Substitutions in a minibinder against a DUF4176 protein

The target was the DUF4176 domain-containing protein from Eubacteriales.

Target sequence: MENQFLPIGTVVRLKESTADVMIAGYLPINPSQPNYVWDYSGFKYPIGYVDNNEVYCFDGEQIEEIQAIGYQDKEQLAFAAELEEMAEEVRIEAQMDDVEYPDETEEEEK

Starting binder sequence: SNVINAVVYRDKDGDESKVEFVLFLSEEEIRSLSRETAEQILRIMLVMYRRLAGDPDISLDEFAEKQRKKSPQQEALYDVVYN

This is the structural model for those sequences.
């Protein structure tokens, strides 16, 4: 089917990399590219979180190989479905920073 | 490189709608953001919060005020946007 979010704890190898990364979060943004929302954030496997400069952002299409899939149960499956809908909404919001003029709509959330 | 991550999870005490955001930036790095970028980050967080916390009508200002209390990073983000 279409895009499915992999569960946290999934370990992948990204294209152009020899290292593995563990998925730890969803829908991150990098402030240097505030209009682009990634699918995943993660930490280098097996070390885990080191510091803020070692947090990776990537999209599902960048995954070359899945080494292990994280824990999945009914709660994870429901959350992944919610993420799919939320990702669309989040990405629409990220693109709206291209407001060439003061956006009266934002001020009037009525 | 610096990353802002919205990490969402349930409170393990069983409270529904607990939503947490992780900012992988120091206070100093956050305070160096433009107001425009900082506000964009808050708006993206708000989209997630409204859906996951089940509070679809919370305003940006109300959300930002709630978040500022959660960490020094969240307070810094608030300050960039509002001060």
């Amino acid at each position: 089917m279409e895009n499915q979010f992999l569960p946290i704890g999934t370990v992948v190898r990204l294209k152009e990399s020899t290292a593995d990364v563990m998925i730890a979060g969803y829908l991150p943004i990098n402030p240097s590219q505030p209009n682009y929302v990634w699918d995943y954030s993660g930490f280098k496997y097996p070390i885990g979180y080191v510091d803020n400069n070692e947090v990776y952002c990537f999209d599902g299409e960048q995954i070359e190989e899945i080494q292990a899939i994280g824990y999945q149960d009914k709660e994870q499956l429901a959350f992944a479905a919610e993420l799919e809908e939320m990702a669309e909404e989040v990405r629409i919001e990220a693109q709206m920073d291209d407001v060439e003029y003061p956006d009266e709509t934002e001020e009037e959330e009525k | 490189s610096n990353v802002i991550n919205a990490v969402v999870y349930r409170d393990k005490d069983g409270d529904e709608s607990k939503v947490e955001f992780v900012l992988f930036l120091s206070e100093e790095e956050i305070r160096s953001l433009s107001r425009e970028t900082a506000e964009q980050i808050l708006r993206i967080m708000l989209v997630m919060y409204r859906r996951l916390a089940g509070d679809p009508d919370i305003s940006l200002d109300e959300f930002a005020e709630k978040q500022r209390k959660k960490s020094p990073q969240q307070e810094a983000l608030y300050d960039v946007v509002y001060n």

All structures were predicted, and every binding outcome was computed from them rather than measured.

Mutant 1 made I4Y and F24L in the starting binder, the initial template. Both sat in loops: I4 shared a backbone hydrogen bond with target I29 and touched P31, while F24 lay against target F43, Y49, N52 and V55. Predicted affinity fell. Y4 lost the hydrogen bond, and L24 reached target N52 and V55 but neither aromatic ring. Either loss could have been responsible.

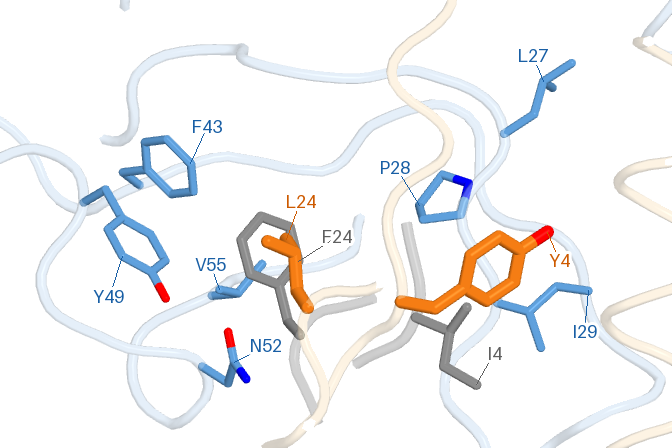
F24L and I4Y near target I29, F43, Y49 and V55, with old side chains gray, new ones orange and target residues blue. Here and below, any dashes link polar atoms that lie close in one sampled model; the text goes by what most predictions agree on, which may be fewer bonds.

Mutant 2 combined F24W, at the target's F43/Y49 patch, with E39K, at a helix 2 position lacking a steady partner. It came out behind in the prediction. W24 kept the aromatic contacts but lost target V55, and K39 only grazed target E100 and P102. The larger ring may have fitted less well, though its effect was not isolated.

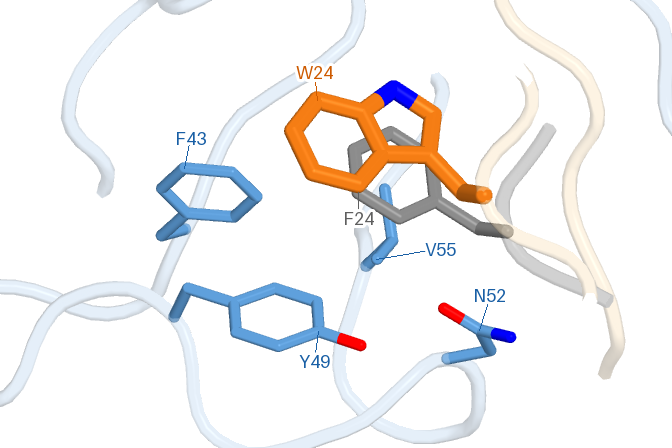
F24W with target F43, Y49, N52 and V55.

Mutant 3 carried N5R, R43Y and R50K. Loop residue N5 had hydrogen-bonded to target S41 and touched G25 and P28; in helix 2, R43 had met target E93, while R50 had no regular contact. The set was computed to be strongly unfavorable. The binder could not be placed reliably, leaving no contacts to explain why.

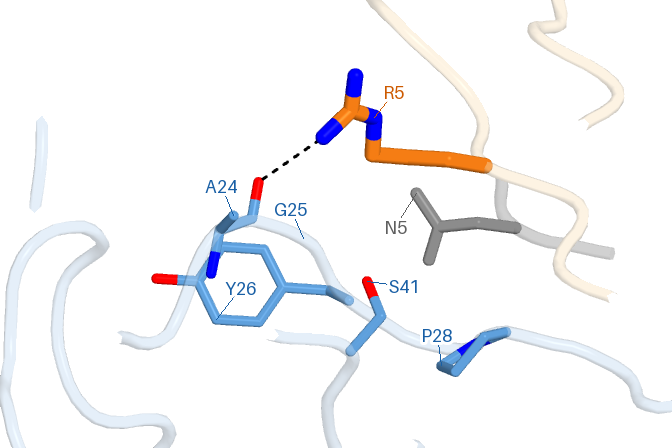
N5R with target G25, Y26, P28 and S41.

Mutant 4 paired L25V, in a loop touching target P31, with E39D, which changed an unengaged residue. The pair was predicted to be harmless, with no gain, and was not kept. V25 still reached target P31 and D39 stayed free, so the shorter side chains apparently sufficed.

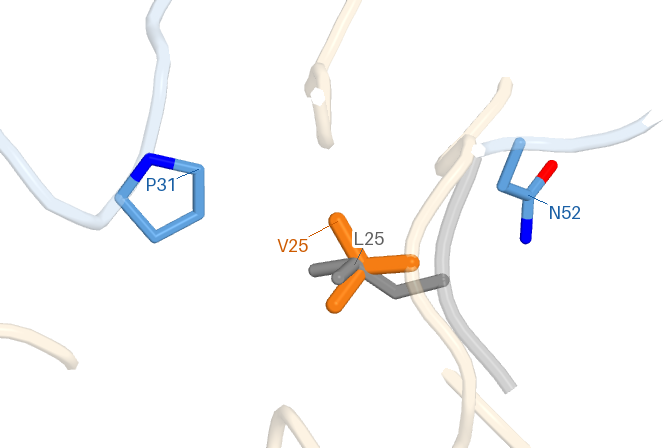
L25V with target P31 and N52.

Mutant 5 introduced N5T beside target S41, F24L at the aromatic patch, and V47H in helix 2, where valine had rested on target E89, V90 and E93. Predicted affinity fell sharply. T5 kept the bond to target S41 but lost G25 and P28, and L24 again missed the rings. H47 hydrogen-bonded to target E93 but left E89 and V90. Poorer packing across these sites probably added up.

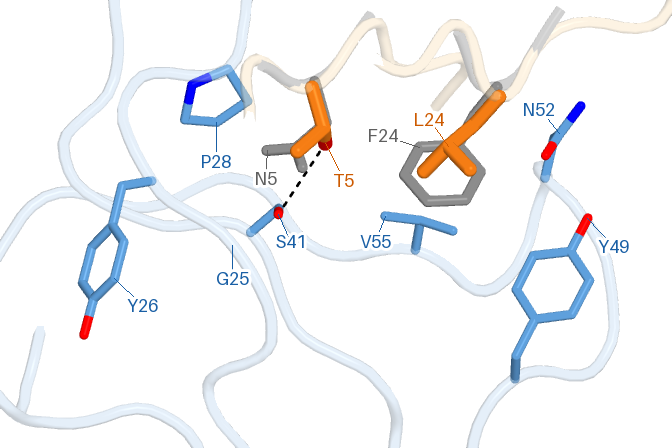
N5T and F24L with target P28, S41, Y49, N52 and V55.

Mutant 6 made L23Y and Q40K. Loop residue L23 had no steady partner, while Q40 in helix 2 touched target P34 and hydrogen-bonded to the A94 backbone. The mutant came out ahead in the prediction and became the template. K40 kept those contacts and added hydrogen bonds to target N35 and the M96 backbone, whereas Y23 remained unengaged. Lysine's long reach and charged amine plausibly suited the carbonyls at the end of the target helix, although Q40K was not tried alone.

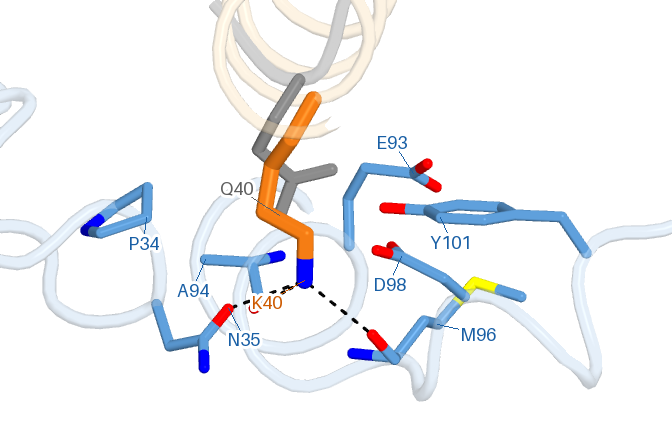
Q40K with target P34, N35, A94 and M96.

Mutant 7 combined the loop substitutions V22Q and F24E with Q74M in helix 4. Of the old residues, only F24 had held the target, at the aromatic patch and through a backbone hydrogen bond to target N52. The combination was predicted to destabilize the complex. E24 hydrogen-bonded to target Y49 and touched V55, while Q22 and M74 found no lasting partners. In this pose, a polar contact seemingly could not replace the ring's packing.

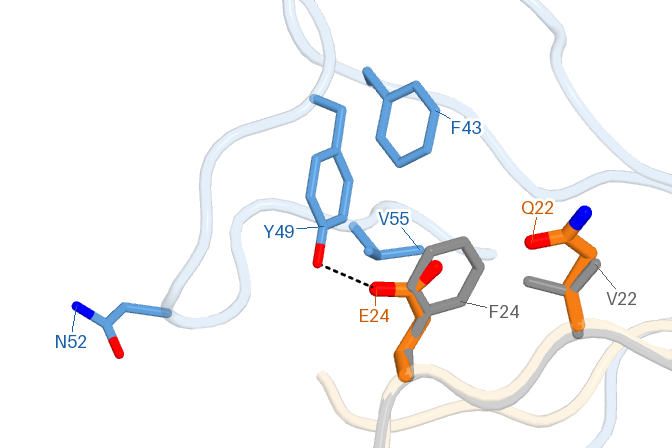
F24E and V22Q with target F43, Y49, N52 and V55.

Mutant 8 carried I4F and L52Y. In this template I4 only brushed target P28 and I29, and L52 in helix 2 lay on target M86. The pair was computed to be unfavorable. Yet F4 formed the backbone bond with target I29, and Y52 hydrogen-bonded to target E82 while keeping M86. Binder I41 lost target P31, but the contacts offered no clear explanation.

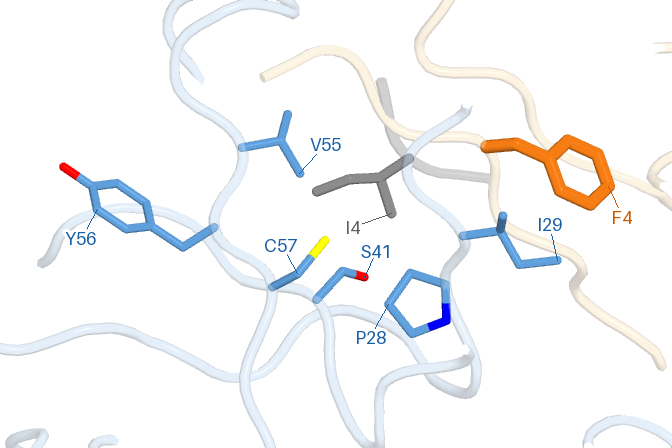
I4F with target P28, I29, V55 and C57.

Mutant 9 joined S17P, at a loop position without target contacts, to F24E, again removing the ring from target F43, Y49, N52 and V55. Predicted affinity rose, and both substitutions were carried forward. The binder shifted, with E24 just skimming target Y49 and N52 and P17 making no steady contact. Binder V3 gained a backbone hydrogen bond to target N52, binder N5 bonded to the target Y26 backbone, and binder I4 met target P31, while binder T37 and I41 lost contacts. Since F24E had also been in mutant 7, the gain likely came from the new pose and its closer N-terminal fit, perhaps encouraged by proline stiffening the loop.

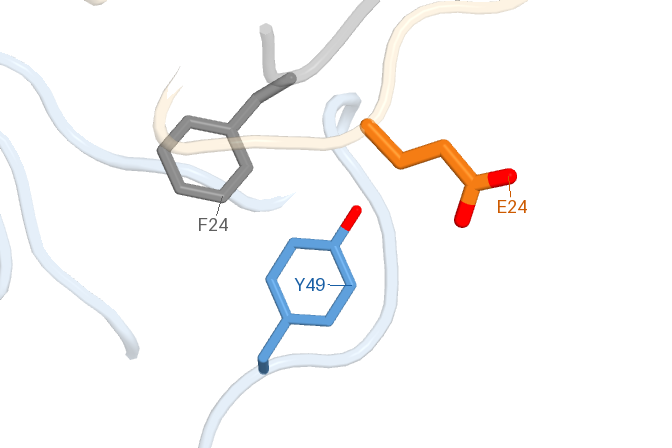
F24E near target Y49, with the old binder laid onto the new pose.

Mutant 10 made V22Q, L46N and Q74M. V22 had lightly touched target A24, and the helical residues L46 and Q74 had no steady partners. The set was predicted to be helpful and entered the template. Q22 hydrogen-bonded to the target A24 backbone, while N46 and M74 stayed off the interface. Binder Y23 and L52 gained target N52 and M86, respectively, although some other packing on the target helix was lost. The shifted pose may have given glutamine a partner it lacked in mutant 7, but no substitution could be credited separately.

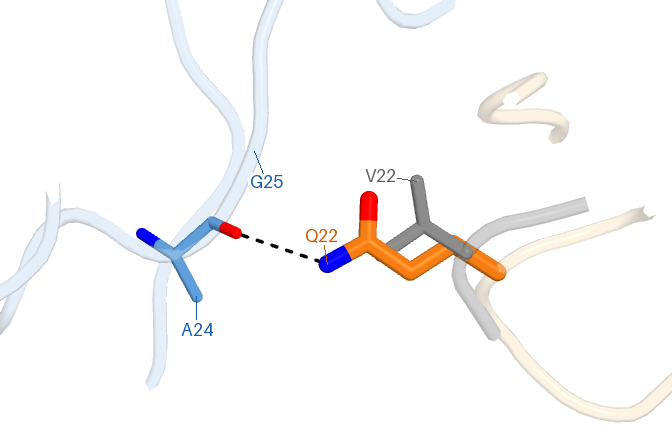
V22Q with target A24 and G25.

Mutant 11 paired V3L with K40Y. Loop residue V3 had lain against target V55 and C57 while bonding to N52, and K40 had engaged target P34, N35 and A94. The mutant came out far behind in the prediction. No dependable pose emerged, so crowding at position 3 and loss of lysine's hydrogen bonds remained guesses.

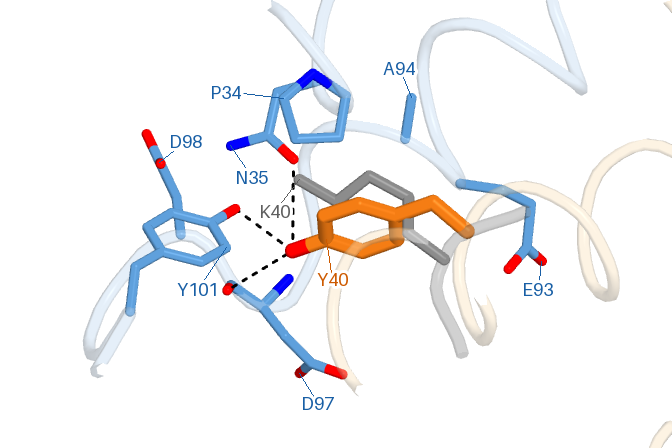
K40Y with target P34, N35, E93 and A94.

Mutant 12 introduced S1G and Y23L. The terminal S1 had hydrogen-bonded to target N30. Y23 by now bonded to target S41 and covered F43, Y49, N52 and V55, the patch once held by binder F24. The substitutions were predicted to be very harmful. L23 made no lasting contact, G1 left target N30, and binder residues 3 to 5 lost the contacts gained in mutant 9. Tyrosine had apparently taken over the aromatic role, which would explain why leucine was tolerable earlier, though S1G may have contributed.

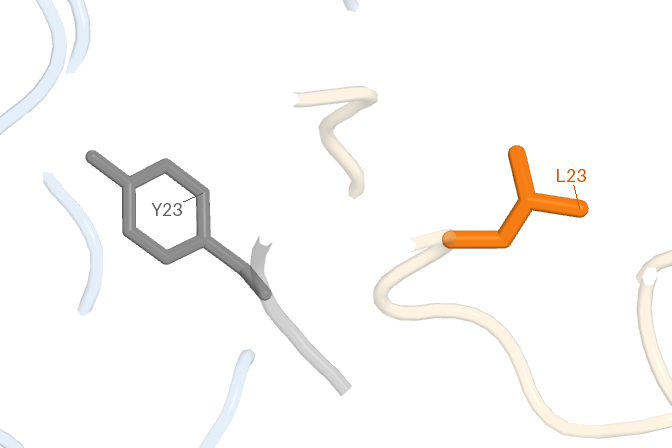
Y23L with the old binder laid onto the new pose and no target residue near enough to draw.

Mutant 13 carried Q22N and L25M. Q22 had bonded to the target A24 backbone, and L25 had grazed target N52. Predicted affinity fell steeply. N22 lay loosely by target A24 and G25 without the bond, M25 remained marginal, and binder Y23 lost target N52. Asparagine, one methylene shorter, probably could not reach as glutamine had.

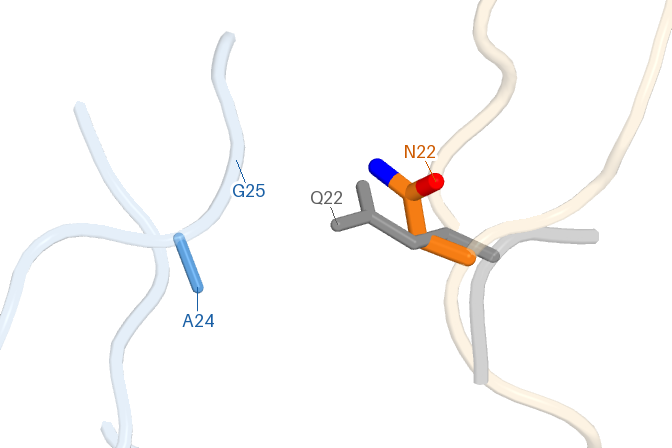
Q22N with target A24 and G25.

Mutant 14 made I4P and Q22Y, changing residues that had hydrogen-bonded to the backbones of target I29 and A24, respectively. This was predicted to destabilize the complex greatly. P4 came away from the target, Y22 only brushed target A24, and binder V3 and N5 lost their bonds to target N52 and Y26. Proline lacks an amide hydrogen and restricts the backbone, so it plausibly disrupted the whole segment, compounding the loss at position 22.

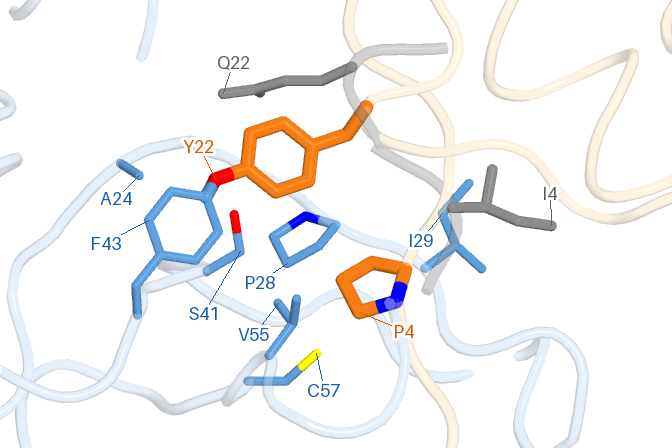
I4P and Q22Y with target A24, P28, I29 and C57.

Mutant 15 combined S1G, I4P and N5F. On the target, serine had bonded to N30, isoleucine to I29, and asparagine to Y26 and S41. The result was computed to be highly unfavorable. All those bonds disappeared: G1 bonded instead to target N53, P4 lay on target P28 and C57, and F5 met target I29. Binder Q22 also lost its bond. Nonpolar packing seemed a poor replacement for the hydrogen-bond network.

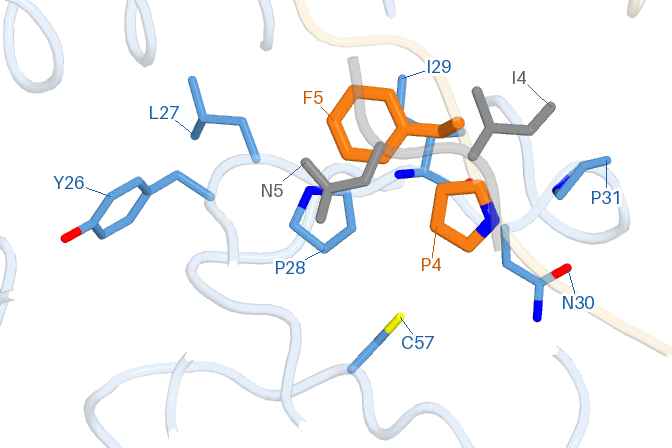
I4P and N5F with target Y26, P28, I29 and C57.

Mutant 16 made S1T and I4F, where serine had bonded to target N30 and isoleucine had engaged target I29 and P31. Predicted affinity was essentially unchanged, and the template stayed. T1 made only slight contact with target N30, while F4 preserved both the backbone bond and the packing. This suggested that backbone pairing mattered more than the exact hydrophobic side chain at position 4, and that the serine's bond was dispensable.

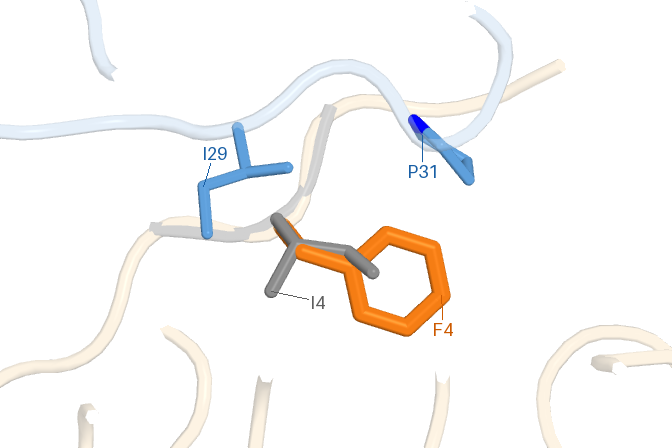
I4F with target I29 and P31.

The best design was mutant 10, which came out far ahead of the start in the prediction and had a confidently modelled interface. It carried S17P, V22Q, L23Y, F24E, Q40K, L46N and Q74M.

Final binder sequence: SNVINAVVYRDKDGDEPKVEFQYELSEEEIRSLSRETAEKILRIMNVMYRRLAGDPDISLDEFAEKQRKKSPQMEALYDVVYN

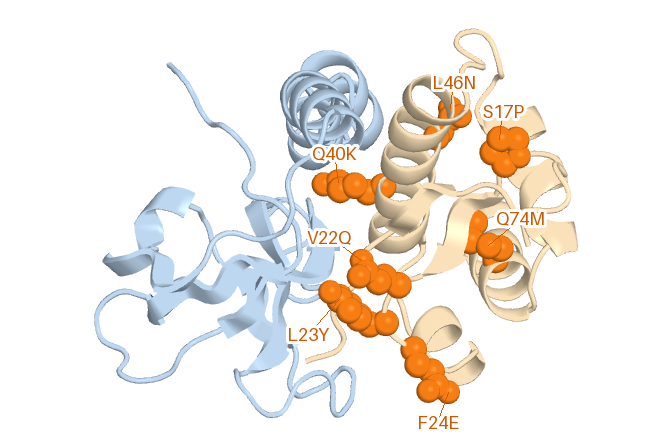
The final complex, with the target pale blue, the binder pale orange and side chains that differ from the start as orange spheres.

The predictions favored a binder whose N-terminal segment followed the target's backbone: valine at position 3 against target V55 and C57, isoleucine or phenylalanine at 4 paired with target I29, and asparagine at 5 bonding to target Y26 and S41. They also favored glutamine at 22 reaching target A24, and an aromatic ring on the target's F43/Y49/V55 patch, supplied first by binder F24 and later by Y23. In helix 2, the preferred design had lysine at 40 bonding to target N35 and A94, and aliphatic side chains at 44, 47, 48 and 52 along target F79, M86, V90 and A94. Arginines at 43 and 51 formed salt bridges with that helix's glutamates.

Because substitutions always came in groups, the cautions were inferences. The predictions argued against proline at 4, replacing asparagine at 5, a shorter or aromatic residue at 22, and leaving the aromatic patch without a ring. Leucine at 3 and aromatic side chains at 40, 43, 47 or 52 appeared only in mutants whose predicted affinity fell.